Student: The target is an HTH gntR-type domain-containing protein from Eubacteriales, possibly just one domain of it. Which residue stands out at the binding site?

Tutor: A phenylalanine on one of its helices, which meets several greasy side chains from the first helix of our 82-residue minibinder. Every structure and outcome we discuss is computed, not measured.

Student: Here is the target: MFHIDNRSRVPIHQQLQAQIVRYVSLGLLLPDQQLPSVRAMAQQLGINPNTVQKAYAALEMNGVLYTVAGRGAFISPEEDQLSQFKKLAADRFAAAVQAAADAGLTRQELEHIVEEQMERRDRDD

And the starting binder: PPRRSIKQRFFLFIILIFMVIKDLEDSDDEEDRERREYLEYKLDYFTREPPRLIEEEDYDDLSPEDRRIYDEMEDLTEELAQ

Predicted structure:
Amino acid sequence: MFHIDNRSRVPIHQQLQAQIVRYVSLGLLLPDQQLPSVRAMAQQLGINPNTVQKAYAALEMNGVLYTVAGRGAFISPEEDQLSQFKKLAADRFAAAVQAAADAGLTRQELEHIVEEQMERRDRDD
Amino acid sequence: PPRRSIKQRFFLFIILIFMVIKDLEDSDDEEDRERREYLEYKLDYFTREPPRLIEEEDYDDLSPEDRRIYDEMEDLTEELAQ
């Protein structure tokens, strides 16, 4: 199921991360399904366990998997994926607010923009 | 394979793009910089119009335009997984 291309310029941890996310998206990995341990995955792929650990940690941070001490890593339920999507959207908005403030927009101008955009969204319902 | 909702596929796609962008932020390599800029453009492109896609559960019910957008999303997902 999983494979690593050592000749690719794409980092090995990124190859593994993308394959796991793709398999979740395709329904080949189901919510609460257990992944191989870091050590077992590293052995299966012939790669450094630290590389697998890096991939699993990033996936956990981004809500794709969760870990249970003494049990291992499991695919997260869909609501955790939605929560991460909302967090990403909020982080991008916060960055845009900072850029606008750096450009000279005042708090009042920023608040008006938010209000205006939310009113447009309500009208389009 | 079981049908995944378009909504779930979209959320996972956005998460994946973000993870790849974060991996590229610290690189000094020119190709990595170009790839990061391309992916940031794609992230912006797909996040401008998400609501219509996420309201449909079946690909065959999408308009031709929404199918094209969905197909672009799936193509990029497959590219990133290789």

Each variant is compared with the template, the best design so far. What do E78F and A81K do to predicted binding?

Tutor: Collapse. In the binder's third helix, Glu78 touches target Arg22, and Ala81 touches Ala18 and Arg22. Removing an acid and adding a positive charge beside arginine may be unfavorable, but the variant has no reliable pose to inspect.

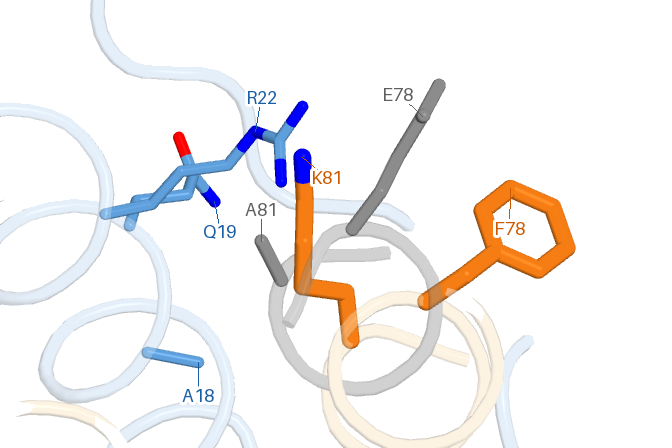
A81K and E78F near target Ala18, Gln19 and Arg22, with old side chains gray, new ones orange and target residues blue. Only one of the repeated predictions is pictured each time, with dashes for its possible hydrogen bonds; some don't hold up in repeat predictions, and the text doesn't count them.

Student: Do F10H, T47E, E78V and A81D leave binding intact?

Tutor: No, they are predicted to impair it, and the pose becomes uncertain. Binder Phe10 originally meets that target phenylalanine, Phe85, while Thr47 grazes Arg92. The acid beside target Arg22 goes again, but no single replacement can be blamed.

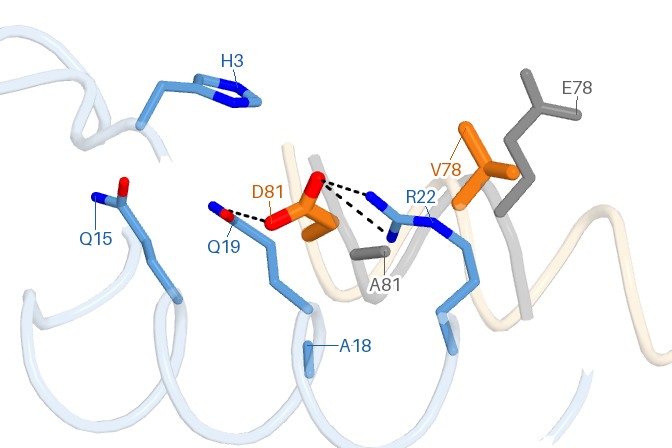
A81D and E78V near target Ala18, Gln19 and Arg22.

Student: Briefly, P2V and E31D?

Tutor: No real predicted effect. Binder Pro2, in a loop, only brushes the target, and valine makes no lasting contact. The shorter Asp31 loses the salt bridge to target Arg9, suggesting that bridge is dispensable.

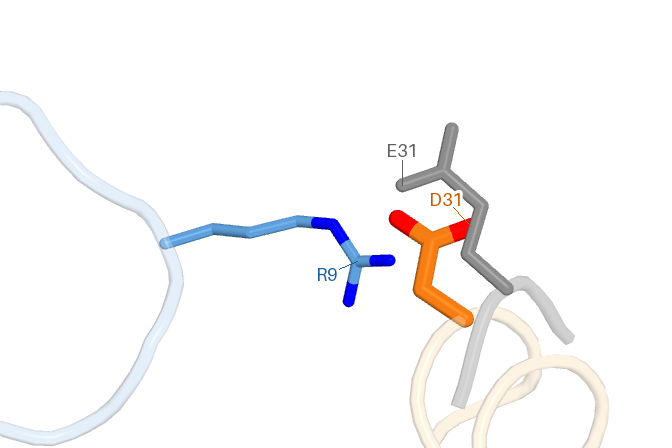
E31D beside target Arg9.

Student: Rate Q8N with V20T: helps, hurts, or neutral?

Tutor: Neutral, as modelled. Binder Asn8 still touches target Glu78 but loses glutamine's hydrogen bond to Gln81. Thr20 hardly reaches target Gln14, which valine contacted. We keep the starting template.

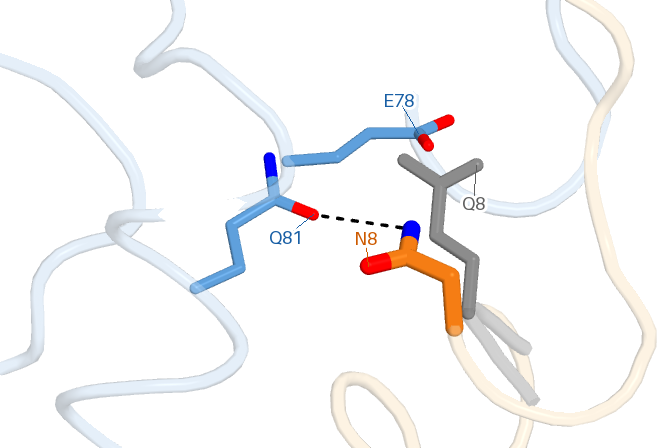
Q8N beside target Glu78 and Gln81.

Student: Would R9K, F11W, L12Y and E31D compromise the binder's hold?

Tutor: Yes, severely, by prediction, leaving no trustworthy pose. Binder Phe11 lies against target Leu82 and Phe85, and Leu12 sits among Val21, Val24, Ser25 and Gln81. Larger rings may overcrowd these spots, though neither replacement is tested alone.

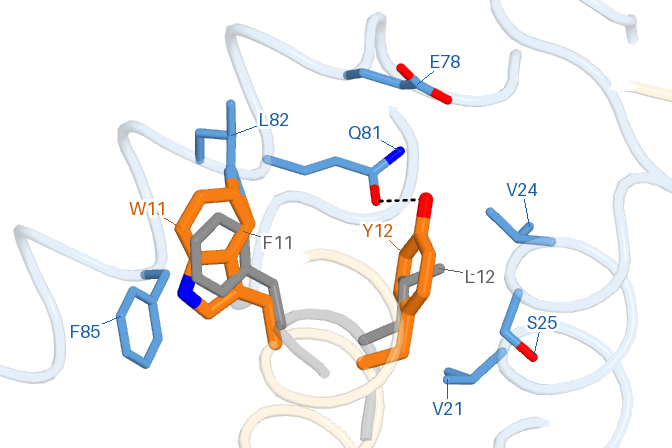
L12Y and F11W near target Val21, Val24, Leu82 and Phe85.

Student: A verdict on F11R, V20L, D23R and A81G?

Tutor: Decline, in the prediction. With the pose unresolved, I can only infer why. Arginine brings charge to binder position 11's greasy patch and replaces Asp23, which hydrogen-bonds to target His13 and Gln14.

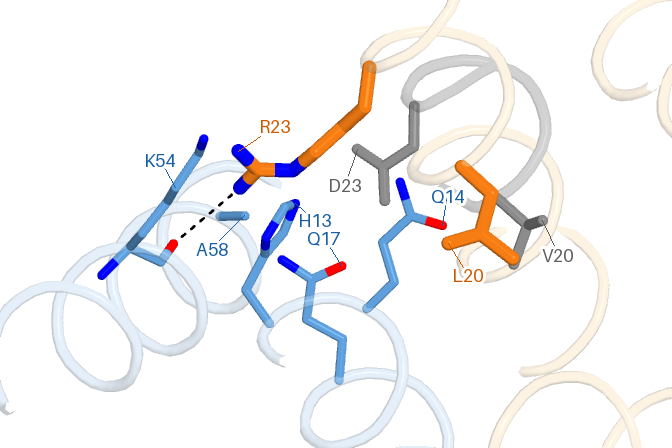
D23R and V20L near target His13, Gln14 and Lys54.

Student: Does binding survive Q8K, D23S, L43T and L80Q?

Tutor: It is predicted to weaken, without a dependable pose. Binder Asp23 is replaced again, and Leu43, which touches target Arg92, shrinks. Serine may be too short for aspartate's hydrogen bonds, but the replacements cannot be separated.

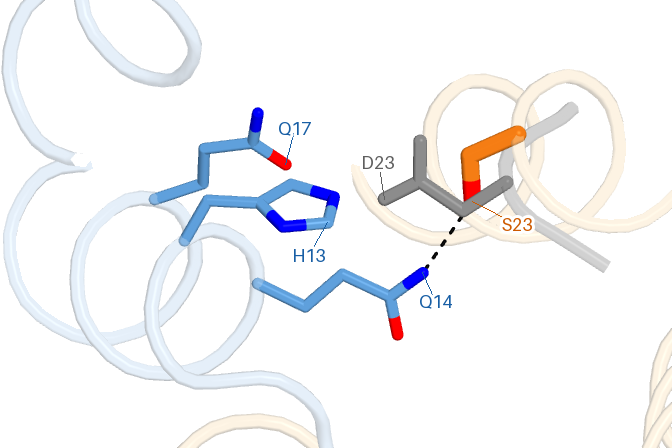
D23S near target His13, Gln14 and Gln17.

Student: In brief, M19F and L80M?

Tutor: A large predicted loss, with no convincing pose. Binder Met19 nestles among target Gln17, Ala58, Leu59 and Asn62, where a rigid ring may not fit as flexible methionine does. Leu80 only grazes target Ala18, so I suspect M19F more.

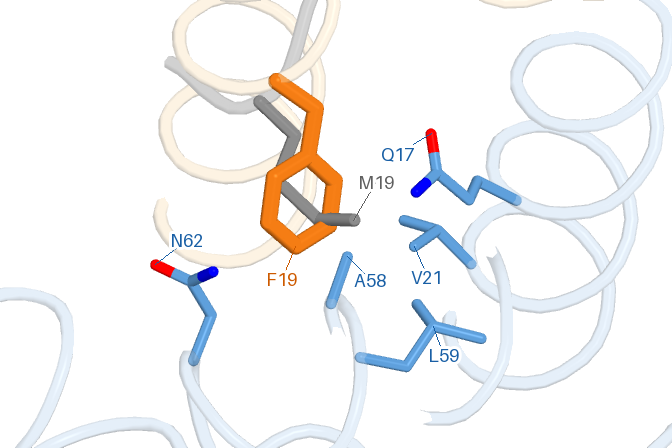
M19F among target Gln17, Ala58, Leu59 and Asn62.

Student: How do F10I and V20Q rate?

Tutor: Neutral in the models. Binder Ile10 loses the ring's contact with target Phe85, while Gln20 adds hydrogen bonding to Gln14. Gains and losses may cancel.

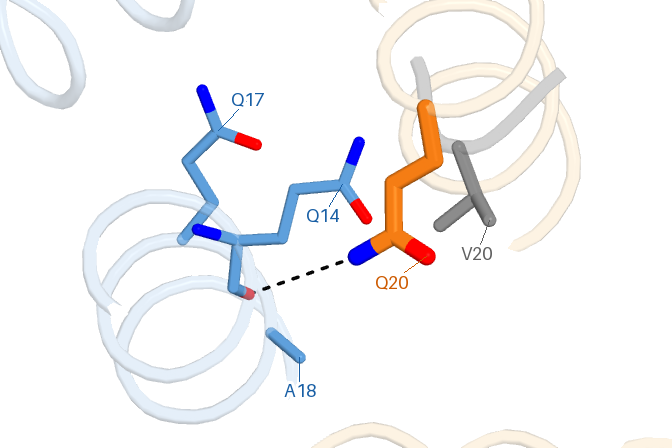
V20Q near target Gln14, Gln17 and Ala18.

Student: Would L80T and A81Q loosen the hold?

Tutor: Unlikely; the predicted hold stays about the same. Binder position 80 remains marginal, and Gln81 keeps target Ala18 but leaves Arg22. Evidently position 81 can take something larger than alanine.

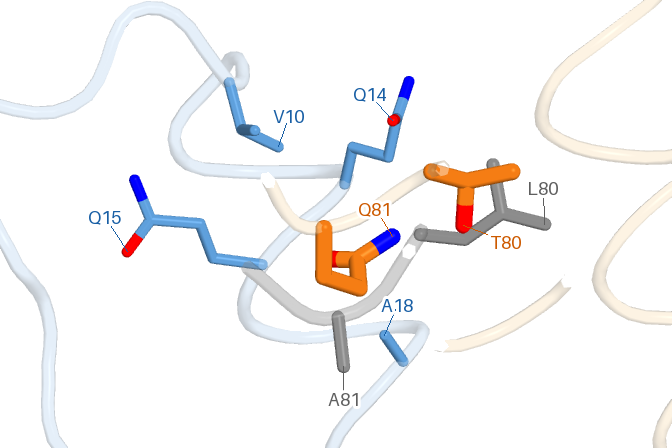
A81Q and L80T near target Val10, Gln14 and Ala18, with the old binder laid onto the new pose.

Student: Your verdict on R9F and T77L?

Tutor: Improvement, as predicted. Binder Arg9 and Thr77 scarcely reach the target, whereas Phe9 rests against Ser25 and Leu77 against Arg22. The added nonpolar contact plausibly outweighs the hydrogen bonds that binder Arg4 loses to the target backbone. This becomes the template.

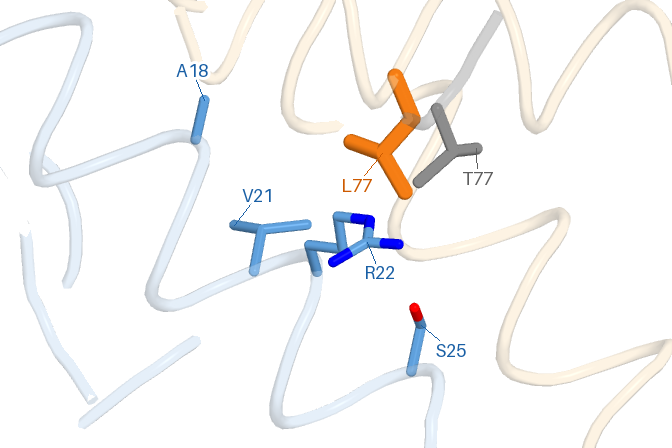
T77L near target Ala18, Val21 and Arg22.

Student: Do F11H and I15V preserve binding?

Tutor: No, they are predicted to impair it. Binder His11 still touches target Leu82 and Phe85, but is more polar. Val15 trades isoleucine's contacts with target Gln81, Gln84 and Leu88 for Asn62 and Phe85. Either could weaken the hydrophobic fit.

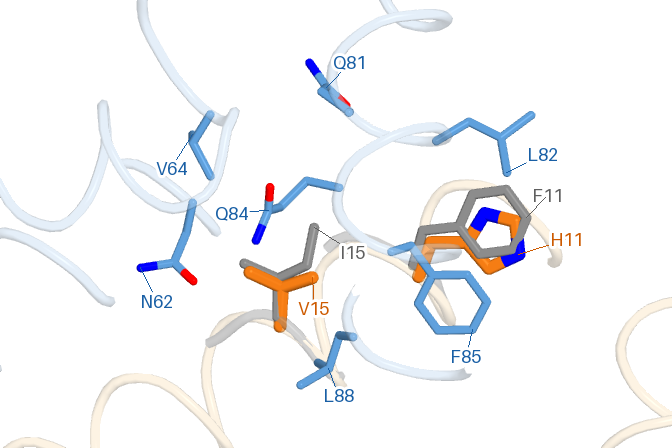
I15V and F11H near target Asn62, Leu82, Phe85 and Leu88.

Student: Briefly, F11L, L16I, R35H and E74D?

Tutor: Little predicted effect. Binder Leu11 keeps target Leu82 and Phe85, so a ring seems unnecessary there. Ile16 keeps target Ala18 and Val21 and adds Gln17. His35 loses arginine's hydrogen bond to target Gln14, while Asp74 gains a salt bridge to Arg22.

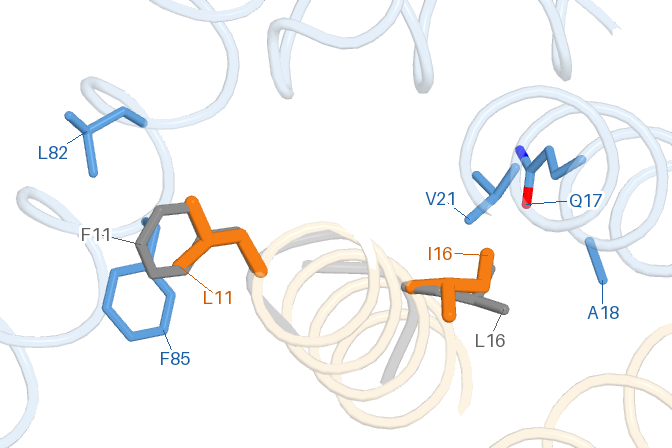
L16I and F11L near target Ala18, Val21, Leu82 and Phe85.

Student: F11I with F18T: helps, hurts, or neutral?

Tutor: Helps, by prediction. Binder Ile11 retains target Leu82 and Phe85 and adds Gln81, so its branched shape may fit better. The smaller Thr18 keeps target Leu88 but gives up Arg92, which binder Thr47 now touches in place of Leu43. Both replacements enter the template, sharing the credit.

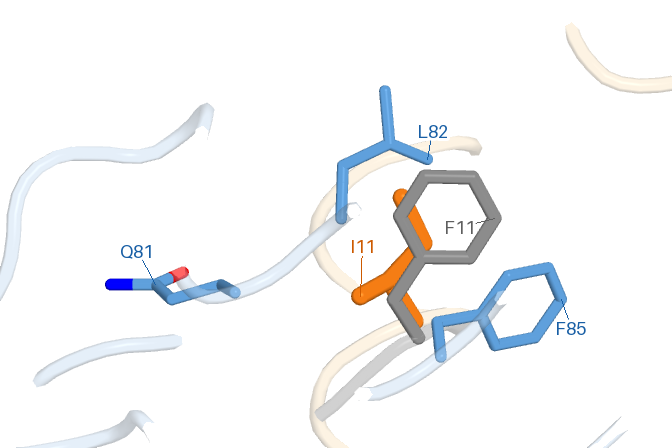
F11I against target Gln81, Leu82 and Phe85.

Student: Would R4W and F9K compromise the hold?

Tutor: Unlikely; it is predicted to stay much the same. Binder Trp4 reaches target Leu26 and Gly27, where arginine only skimmed Glu78, but the extra contact brings no clear gain. Lys9 touches target Ser25, as phenylalanine does.

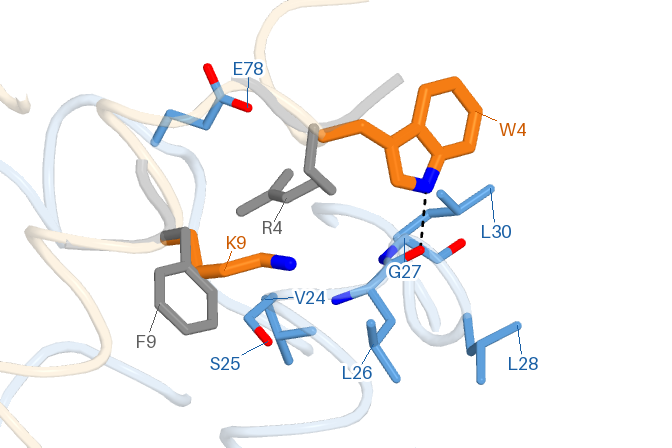
R4W and F9K near target Ser25, Leu26 and Gly27.

Student: Sum up S5R, Q8K, I17L and L24N.

Tutor: Improvement, as computed. Binder Ser5 has no stable contact, but Arg5 forms a salt bridge with target Glu78. So does Lys8, which trades glutamine's hydrogen bond to target Gln81 for one to the Val24 backbone. Binder positions 17 and 24 make little or no contact either way, so charge pairing is the likeliest cause, although Q8K also appears in an earlier losing variant. All four join the template.

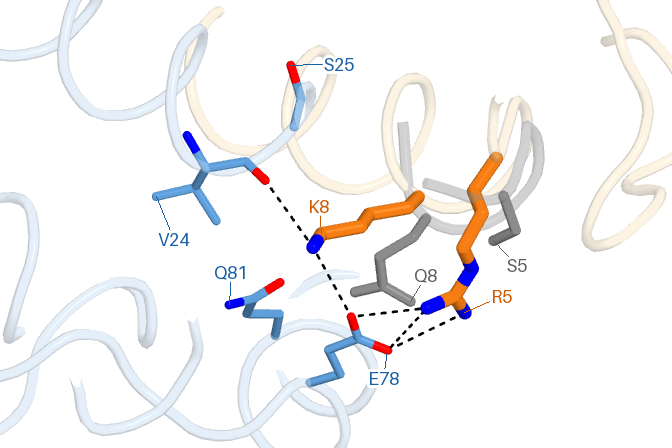
Q8K and S5R near target Val24, Ser25 and Glu78.

Student: Do V20Q and E49N leave binding intact?

Tutor: Yes, essentially untouched in the prediction. Binder Gln20 adds hydrogen bonds to target Gln14 and Gln17, but Asp23 loses a salt bridge to Lys54, perhaps offsetting them. Binder position 49 stays clear of the target, and the template stands.

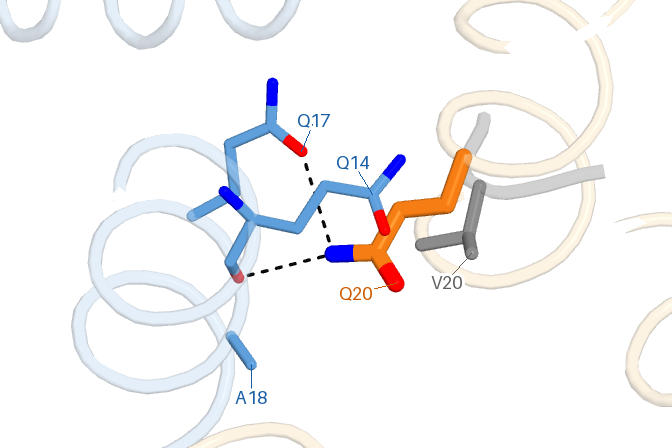
V20Q beside target Gln14, Gln17 and Ala18.

Student: Which design is best overall?

Tutor: The template carrying S5R, Q8K, R9F, F11I, I17L, F18T, L24N and T77L. It has a confident modelled interface and is predicted to bind far better than the start.

Its sequence is: PPRRRIKKFFILFIILLTMVIKDNEDSDDEEDRERREYLEYKLDYFTREPPRLIEEEDYDDLSPEDRRIYDEMEDLLEELAQ

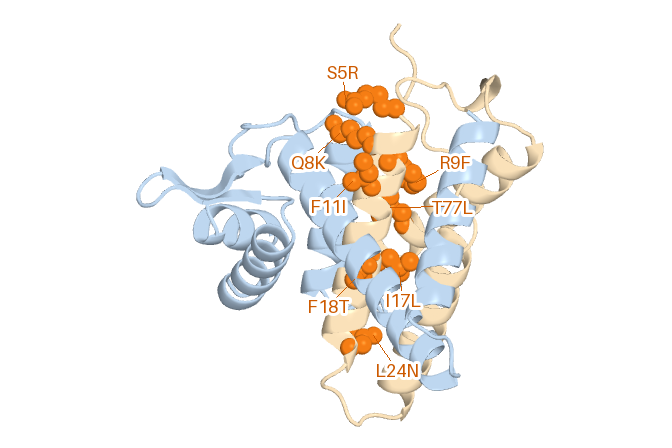
The final complex, with the target pale blue, the binder pale orange and side chains that differ from the start as orange spheres.

Student: So what does this target want from a binder?

Tutor: The predictions favor a first helix with aliphatic side chains at binder positions 11, 12, 15 and 16, covering target Val21, Val24, Leu82, Phe85 and their neighbors. They favor keeping flexible Met19 against target Ala58 and Leu59, and Asp23 beside His13, Gln14 and Lys54. Around that core, they favor positive residues at binder positions 5 and 8 facing target Glu78, and contact with Ser25 and Arg22 from Phe9 and Leu77.

Extra hydrogen bonds from binder position 20 bring no clear predicted gain. Avoid tryptophan or polar residues at 11, rings at 12 or 19, and losing Asp23, and be wary of replacing binder Glu78 while adding charge at 81. These cautions all come from combined replacements, so each remains an inference.